Scientist: What surface does the binder cover on this target, a peptidase inhibitor family I36 protein from Actinomadura? Here are the sequences.

Target: MKAAVLTVAMAASAAVLGTGPAASAAQACPANSICGWSGTHFTGMMRSFPAGAGCVNSPLALRSVANTFPGGVGVQATAHVYAGSGCGGRLLAVVRPGDRVPVLSAPGTSVLLTV

Starting binder: GIPLEVVRNGDNYFFILEDEDEGLAASVKVNRKEPRTREAIVRRALEEFRKELEERGKIEKLDEVREMLERFLRQ

Predicted complex (target, then binder):
């Protein structure tokens, strides 16, 4: 019988497409944070990185990164994402306050965190 | 101009070049554990940037990078 359950689509809290607030690109990333994801477009496992921590090896192979610090004057908490460990190899992205990188060109292995 | 960021972290200087208009991001790590003058550090950084720029077909940017690194010498 074709009597389908129409109400199953109510799990559409993620259905807010194209209207996302600033936080939608970094839904799991808190304000004033630098976050990296194992998937592109801010998906998969997520880790935050302490601002100003210097060079940190990522526990994840990063495919996207977001910086939810506000832009403007003041301390510029910044992440530099590298393909190699120990902030070696190719620089993949410079992620400044307000920047979001939905696709890294290669997996990010380490991050240089400056203020 | 091409902004150059200089970061000291642990035993290394990181020279970080980002040119959004050219879609270029490059970084050079120079170990400072060995006895190094600021001039020797800049010379090493410039050589490493030359290699990076050659690989990317951007060798024409080398003069701008040299100028920025020479400003680092002067503080």
């Amino acid at each position: 019988m074709k009597a389908a359950v129409l109400t199953v689509a109510m799990a559409a809290s993620a259905a807010v497409l194209g209207t996302g607030p600033a936080a939608s690109a970094a839904q799991a990333c808190p304000a004033n944070s630098i976050c990296g994801w194992s998937g592109t477009h801010f998906t998969g496992m997520m880790r935050s990185f302490p601002a100003g921590a210097g060079c940190v090896n990522s526990p994840l192979a990063l495919r996207s990164v977001a910086n939810t610090f506000p832009g403007g004057v003041g301390v510029q908490a910044t992440a530099h994402v590298y393909a190699g460990s120990g902030c070696g190899g190719r620089l993949l992205a410079v992620v400044r306050p307000g920047d979001r990188v939905p696709v890294l060109s290669a997996p990010g292995t380490s991050v240089l965190l400056t203020v | 101009g091409i902004p150059l960021e200089v970061v000291r972290n642990g035993d290394n200087y990181f020279f970080i070049l980002e040119d959004e208009d050219e879609g270029l991001a490059a970084s050079v790590k120079v170990n400072r554990k060995e006895p190094r003058t600021r001039e020797a550090i800049v010379r090493r950084a410039l050589e490493e940037f030359r290699k990076e720029l050659e690989e990317r077909g951007k060798i024409e940017k080398l003069d701008e990078v040299r100028e920025m690194l020479e400003r680092f010498l002067r503080q």

Colleague: It covers a patch of strands and neighbouring loops. The target's strands present C55, H80, Y82, V94, L112 and T114, and its loops add G54, G86, C87, R90, L91 and R96. The binder meets them mainly with three strands of its own. Every structure and effect here is predicted, with no binding measurements behind it.

Scientist: The first round is A25E/A26E/R56A. Binder A25 rests on target L91, A26 grazes it, and R56, on the first helix, sits near the like-charged target R90. Is the complex strengthened or weakened?

Colleague: Weakened, the predictions say. Both glutamates keep the alanines' contacts, while A56 has no lasting one. Charge beside a leucine may be unwelcome, but the three effects can't be separated.

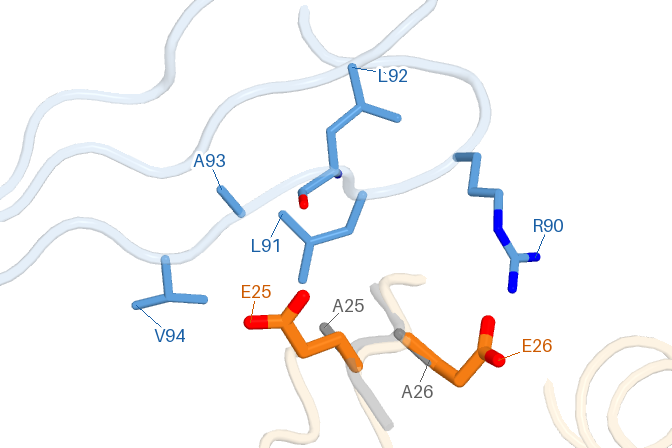
A25E and A26E near target L91, L92 and A93, with old side chains gray, new ones orange and target residues blue. In every panel, a dashed line is a polar contact in that particular model; the discussion ignores those that don't recur across predictions.

Scientist: Binder N9 lies against target G54 and L112 and hydrogen-bonds to the C55 backbone. Would N9D be preferred over the starting design?

Colleague: No, neither is predicted to bind better, so N9 stays. Aspartate loses L112 but keeps G54 and the hydrogen bond, which suggests that the L112 contact is dispensable here.

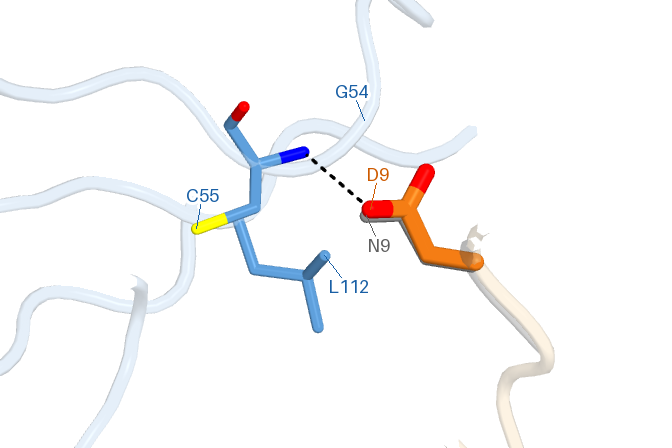
N9D beside target G54, C55 and L112.

Scientist: Binder E5 hydrogen-bonds to target H80, and V7 sits on target L112 and T114. Does E5H/V7A hurt binding?

Colleague: Yes, badly, as modelled. H5 loses the bond and only brushes target R96, while A7 hardly reaches valine's partners. Either the lost bond or the thinner packing could be responsible.

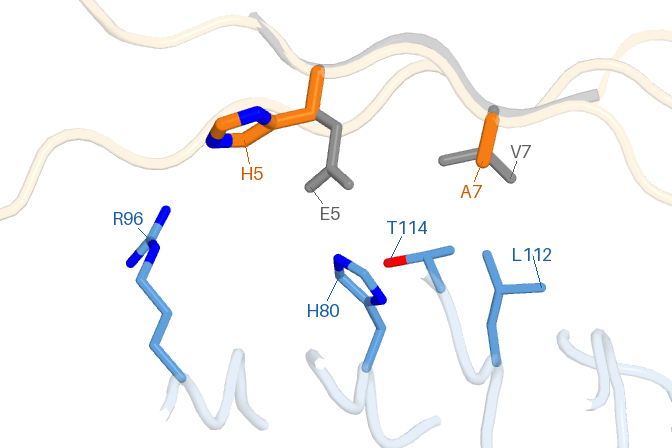
E5H and V7A with target H80, R96, L112 and T114.

Scientist: Binder L17 just grazes target L91, and K29 hydrogen-bonds to the target's G86 backbone. What does L17G/K29M do to the complex?

Colleague: It is predicted to weaken it greatly, with no reliable placement of the binder. Methionine lacks lysine's hydrogen-bonding amine, and glycine may loosen the second strand.

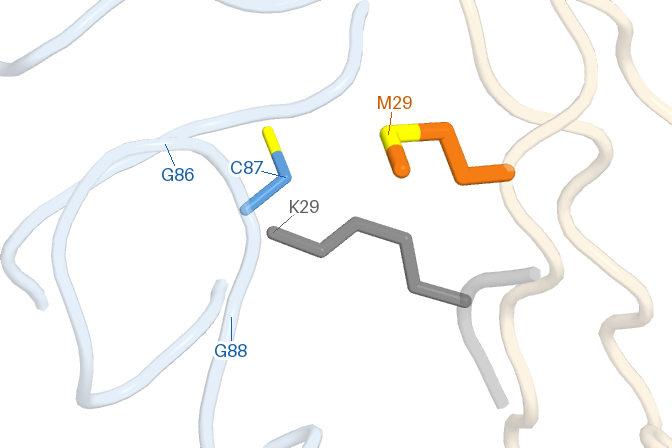
K29M near target G86, C87 and G88, with the variant laid onto the earlier design's pose.

Scientist: N9R/I16V/E18M changes the binder's link to target C55, along with I16, which lies on target H80, and E18, which meets target V94 and forms a salt bridge with R96. Would it be preferred?

Colleague: No, the starting design is expected to bind far better, and the variant finds no convincing pose. Methionine cannot form that salt bridge and arginine may be too long, though neither is tested alone.

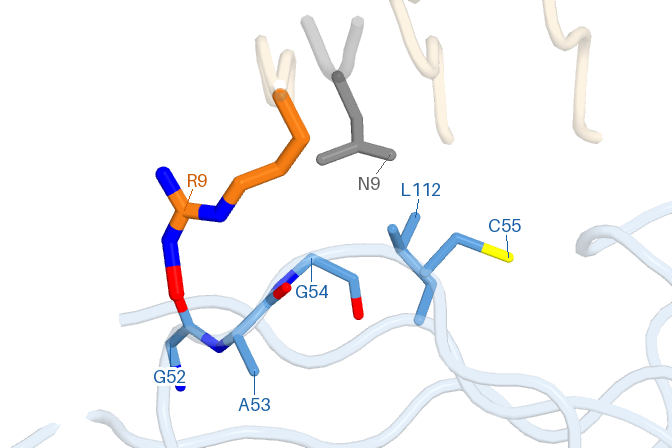
N9R near target G54, C55 and L112.

Scientist: Binder S27 hydrogen-bonds to target Y82 and nestles against it and L91. Does S27P/R56Q, which also replaces the arginine near target R90, hurt?

Colleague: Yes, predicted binding suffers severely, and the pose becomes uncertain. Proline has no hydroxyl and tends to distort strands, making it a plausible culprit, but R56Q may contribute.

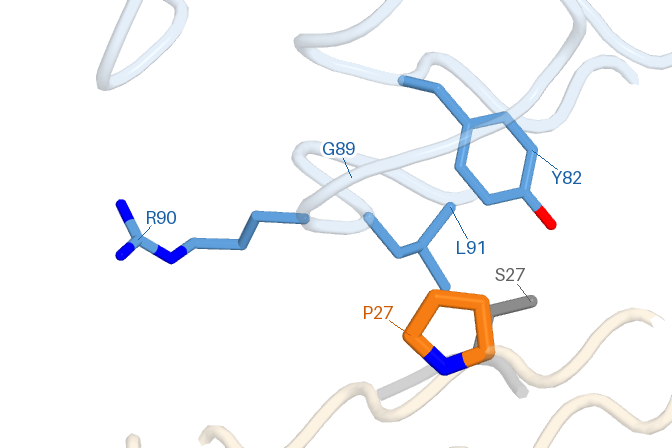
S27P beside target Y82 and L91.

Scientist: Back at the binder alanine on target L91, does A25L strengthen or weaken the complex?

Colleague: It strengthens the modelled complex and becomes the current lead. Leucine keeps L91 and reaches target L92 and A93 too. The larger nonpolar side chain probably covers hydrophobic surface that alanine leaves open and glutamate suits poorly.

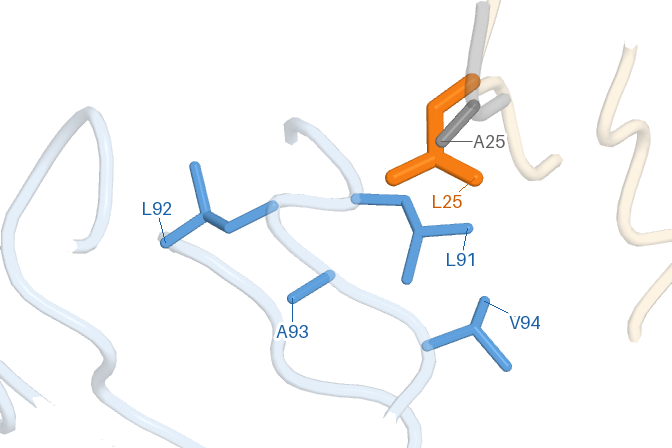
A25L against target L91, L92 and A93.

Scientist: Binder F14 lies against target C87 and L112, and I16 against H80. Would F14Y/I16V be preferred over the current lead?

Colleague: No, the lead is predicted to bind better. Both residues keep their partners, so the contacts don't explain it. The added hydroxyl or the shorter valine might fit less well.

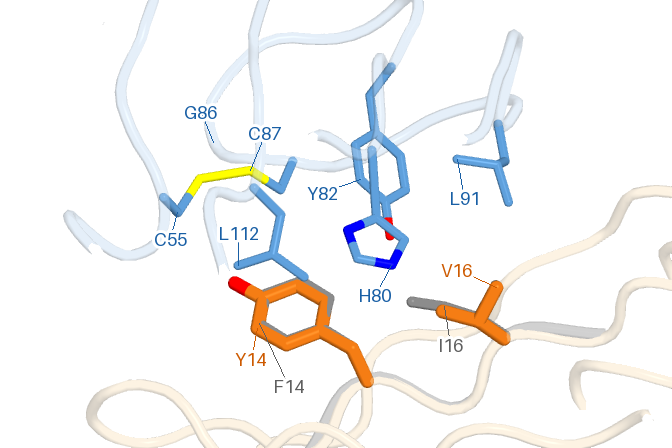
F14Y and I16V with target H80, C87 and L112.

Scientist: Does K29P, at the lysine bonded to the target's G86 backbone, hurt binding?

Colleague: Yes, the predicted loss is large. P29 makes no persistent contact with the target. Like methionine, proline cannot supply the side-chain hydrogen bond, and it may also bend the third strand.

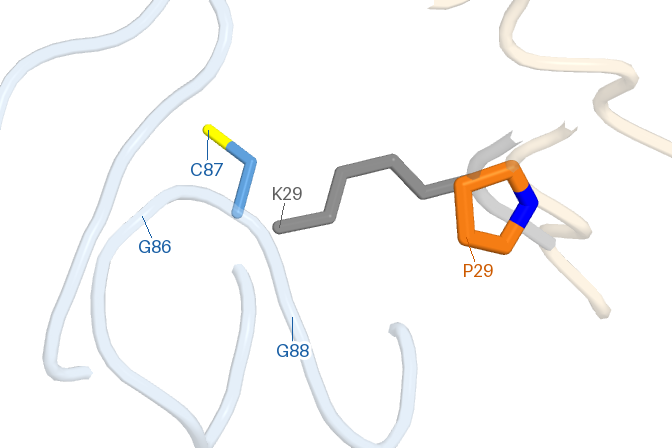
K29P beside target G86, C87 and G88.

Scientist: N9Y/F14M replaces the asparagine bonded to target C55 and the ring on target C87 and L112. Is the complex stronger or weaker?

Colleague: Weaker, by prediction. Y9 leans on target G54 and C55 without the hydrogen bond, while M14 keeps the ring's partners and adds target Y82. That extra contact may not make up for the lost bond.

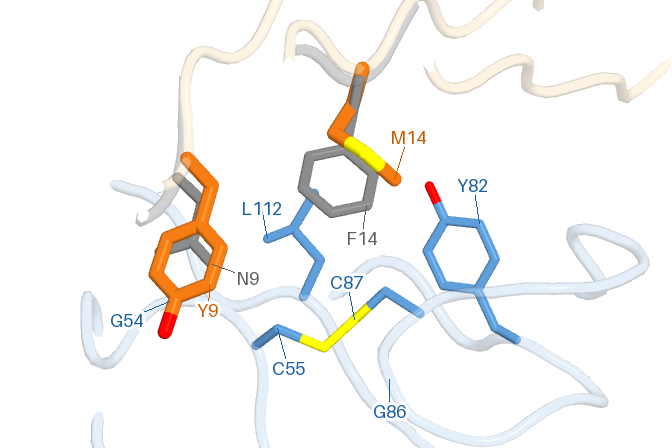
N9Y and F14M among target G54, C55, Y82, C87 and L112.

Scientist: L4M/N9S/F14H changes those same two positions, plus binder L4, a loop residue with no regular target contact. Would it be preferred?

Colleague: Yes, it is predicted to bind better, and all three substitutions join the current lead. S9 retains just the bond to target C55, H14 rests on target L112, and M4 stays off the interface. Compact polar residues may suit this edge, but the contacts don't show which change helps.

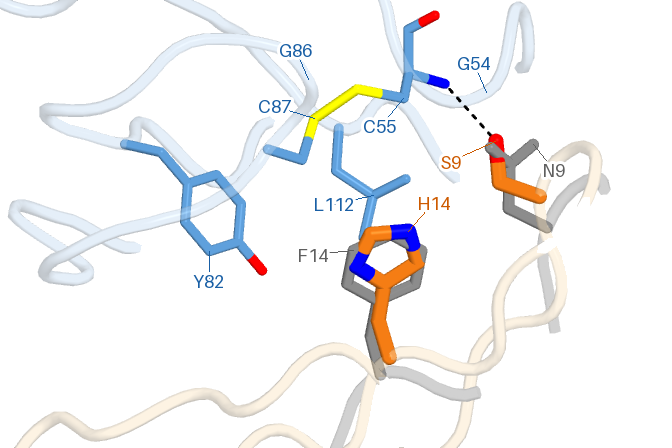
N9S and F14H near target C55, C87 and L112.

Scientist: With that binder histidine on target L112, does H14M hurt?

Colleague: Yes, it lowers predicted binding, even though methionine touches target Y82 and C87 as well as L112. Broader contact is not necessarily better, and a compact ring may fit here better than a flexible chain.

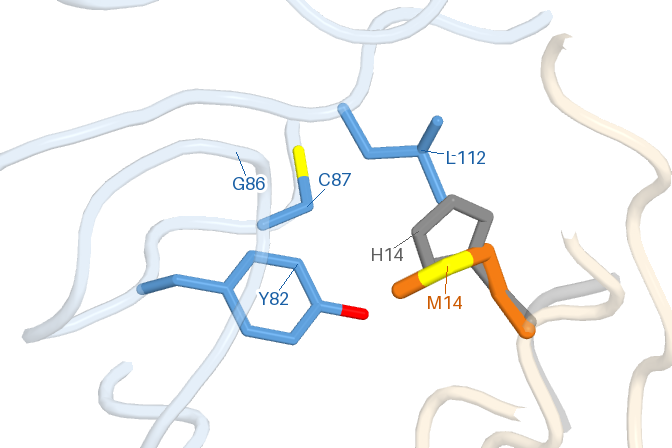
H14M with target Y82, C87 and L112.

Scientist: H14M/I16N/R56S combines that substitution with changes to the binder residues on target H80 and near R90. Does it strengthen or weaken the complex?

Colleague: It weakens it sharply in the predictions, leaving no dependable pose. H14M alone costs less, so the other substitutions probably add harm, perhaps because asparagine replaces a hydrophobic contact.

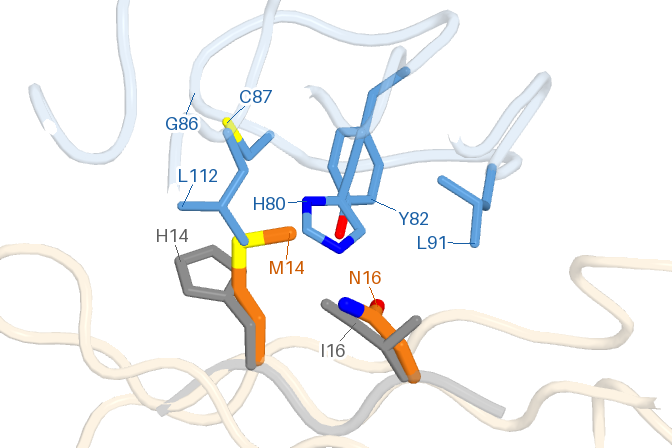
H14M and I16N near target H80, Y82 and L112, with the variant laid onto the earlier design's pose.

Scientist: Binder E18 pairs with target R96, and K29 with the G86 backbone. Would E18V/K29L be preferred?

Colleague: No, the current lead is expected to bind far better, and the variant cannot be placed with confidence. Neither nonpolar replacement can make those interactions, which likely anchor opposite ends of the patch.

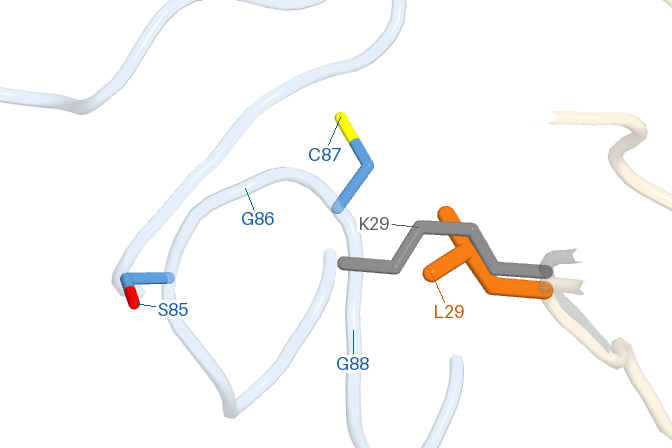
K29L near target S85, G86 and C87.

Scientist: Binder I16 sits on target H80, A26 skims L91, and S27 bonds to Y82. Does I16Y/A26L/S27M hurt?

Colleague: Yes, predicted binding falls steeply, and no trustworthy pose emerges. All three side chains grow, so crowding is plausible, and the serine hydroxyl is gone too.

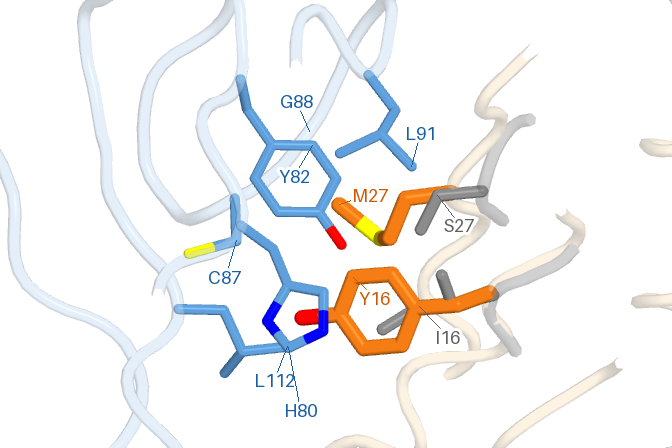
I16Y and S27M near target H80, Y82 and L91, with the variant laid onto the earlier design's pose.

Scientist: Does E5Y, at the glutamate bonded to target H80, strengthen or weaken the complex?

Colleague: Neither, as computed, so E5 stays. Tyrosine also hydrogen-bonds to H80, suggesting that the bond matters more than the negative charge.

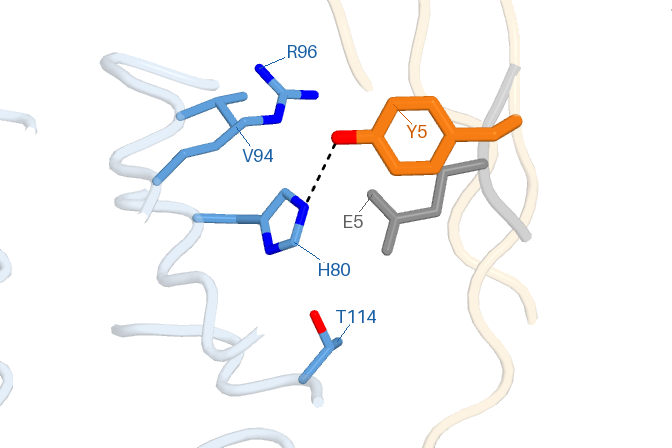
E5Y near target H80, R96 and T114.

Scientist: Binder R56 still sits close to the positive target R90. Would R56Y be preferred?

Colleague: No, the current lead binds better in the predictions. Y56 only brushes R90, and binder L25 picks up a contact with target L92. Removing a like charge sounds helpful, so these contacts leave the loss unexplained.

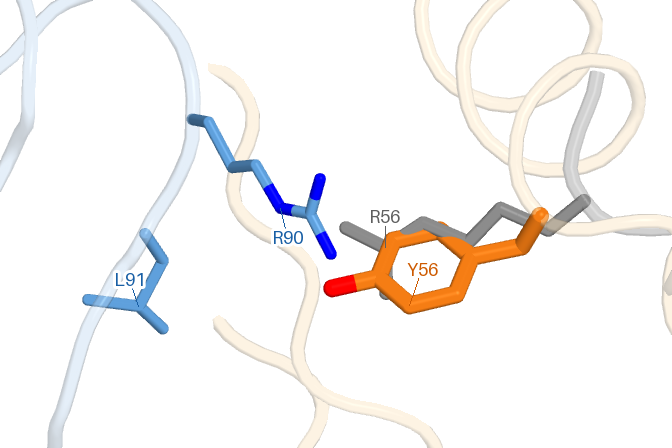
R56Y near target R90 and L91.

Scientist: E5L/H14I replaces the binder's hydrogen-bond partner for target H80 and its ring on L112. Does that hurt?

Colleague: Yes, modelled binding drops. L5 scarcely reaches H80, while I14 stays on L112. Binder E18 gains a hydrogen bond to target H80 and binder E20 a salt bridge with target R96, but S9 loses its bond to target C55. The new interactions apparently don't repay the losses.

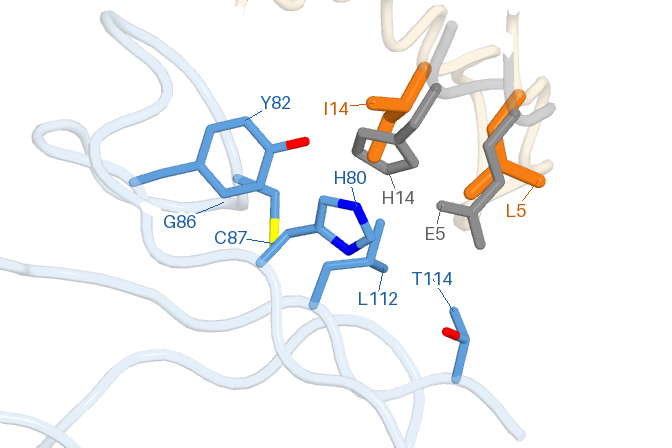
E5L and H14I with target H80, C87 and L112.

Scientist: Binder A26 grazes target L91, and F72, on the second helix, has no stable target contact. Does A26V/F72W strengthen or weaken the complex?

Colleague: It is predicted to strengthen it, and both substitutions are kept. V26 still only grazes L91 and W72 stays off the interface, so target contacts don't explain the gain. Valine's liking for strands or tryptophan's bulk might steady the binder's own fold.

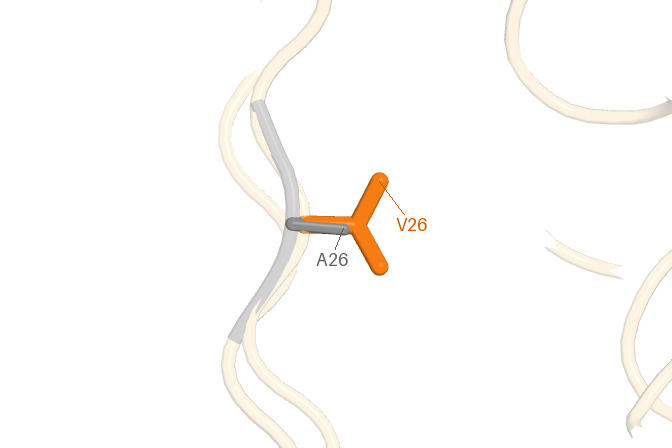
A26V, with no target residue close enough to be drawn.

Scientist: Which design comes out best overall?

Colleague: That last one, carrying L4M/N9S/F14H/A25L/A26V/F72W. It is predicted to bind far better than the start, with a confidently modelled interface in which H14 touches target C87 as well as L112.

Final binder: GIPMEVVRSGDNYHFILEDEDEGLLVSVKVNRKEPRTREAIVRRALEEFRKELEERGKIEKLDEVREMLERWLRQ

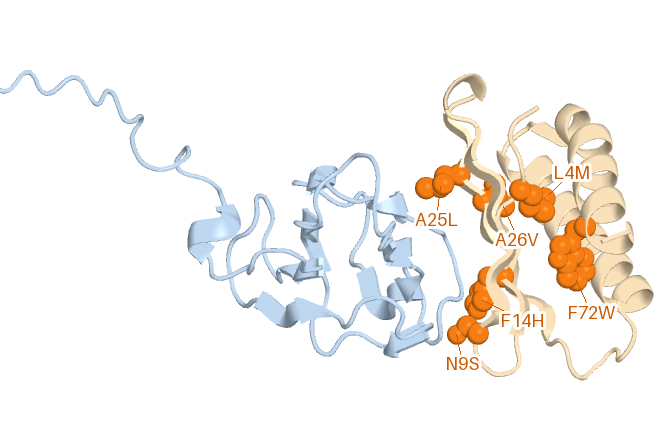
The final complex, with the target pale blue, the binder pale orange and side chains that differ from the start as orange spheres.

Scientist: So what does this target want from a binder?

Colleague: The predictions favor nonpolar packing framed by specific polar contacts. Leucine at binder position 25, against target L91 and A93, is the one gain traced to a single substitution. V7 on target L112 and T114 and I16 on target H80 also appear worth keeping, and at position 14 histidine is favored over methionine.

For the polar contacts, they favor glutamate or tyrosine at position 5 for target H80, a small hydrogen-bonding residue at 9 for the C55 backbone, E18 for R96, S27 for Y82, and K29 for the G86 backbone. Much of that rests on combined substitutions, so the individual roles are inferred.

They disfavor proline in the third strand, nonpolar replacements for those polar residues, and probably bulk at 9, 16 and 27. R56 is also best left in place, since no variant replacing it improves predicted binding, despite its like-charged neighbour on the target.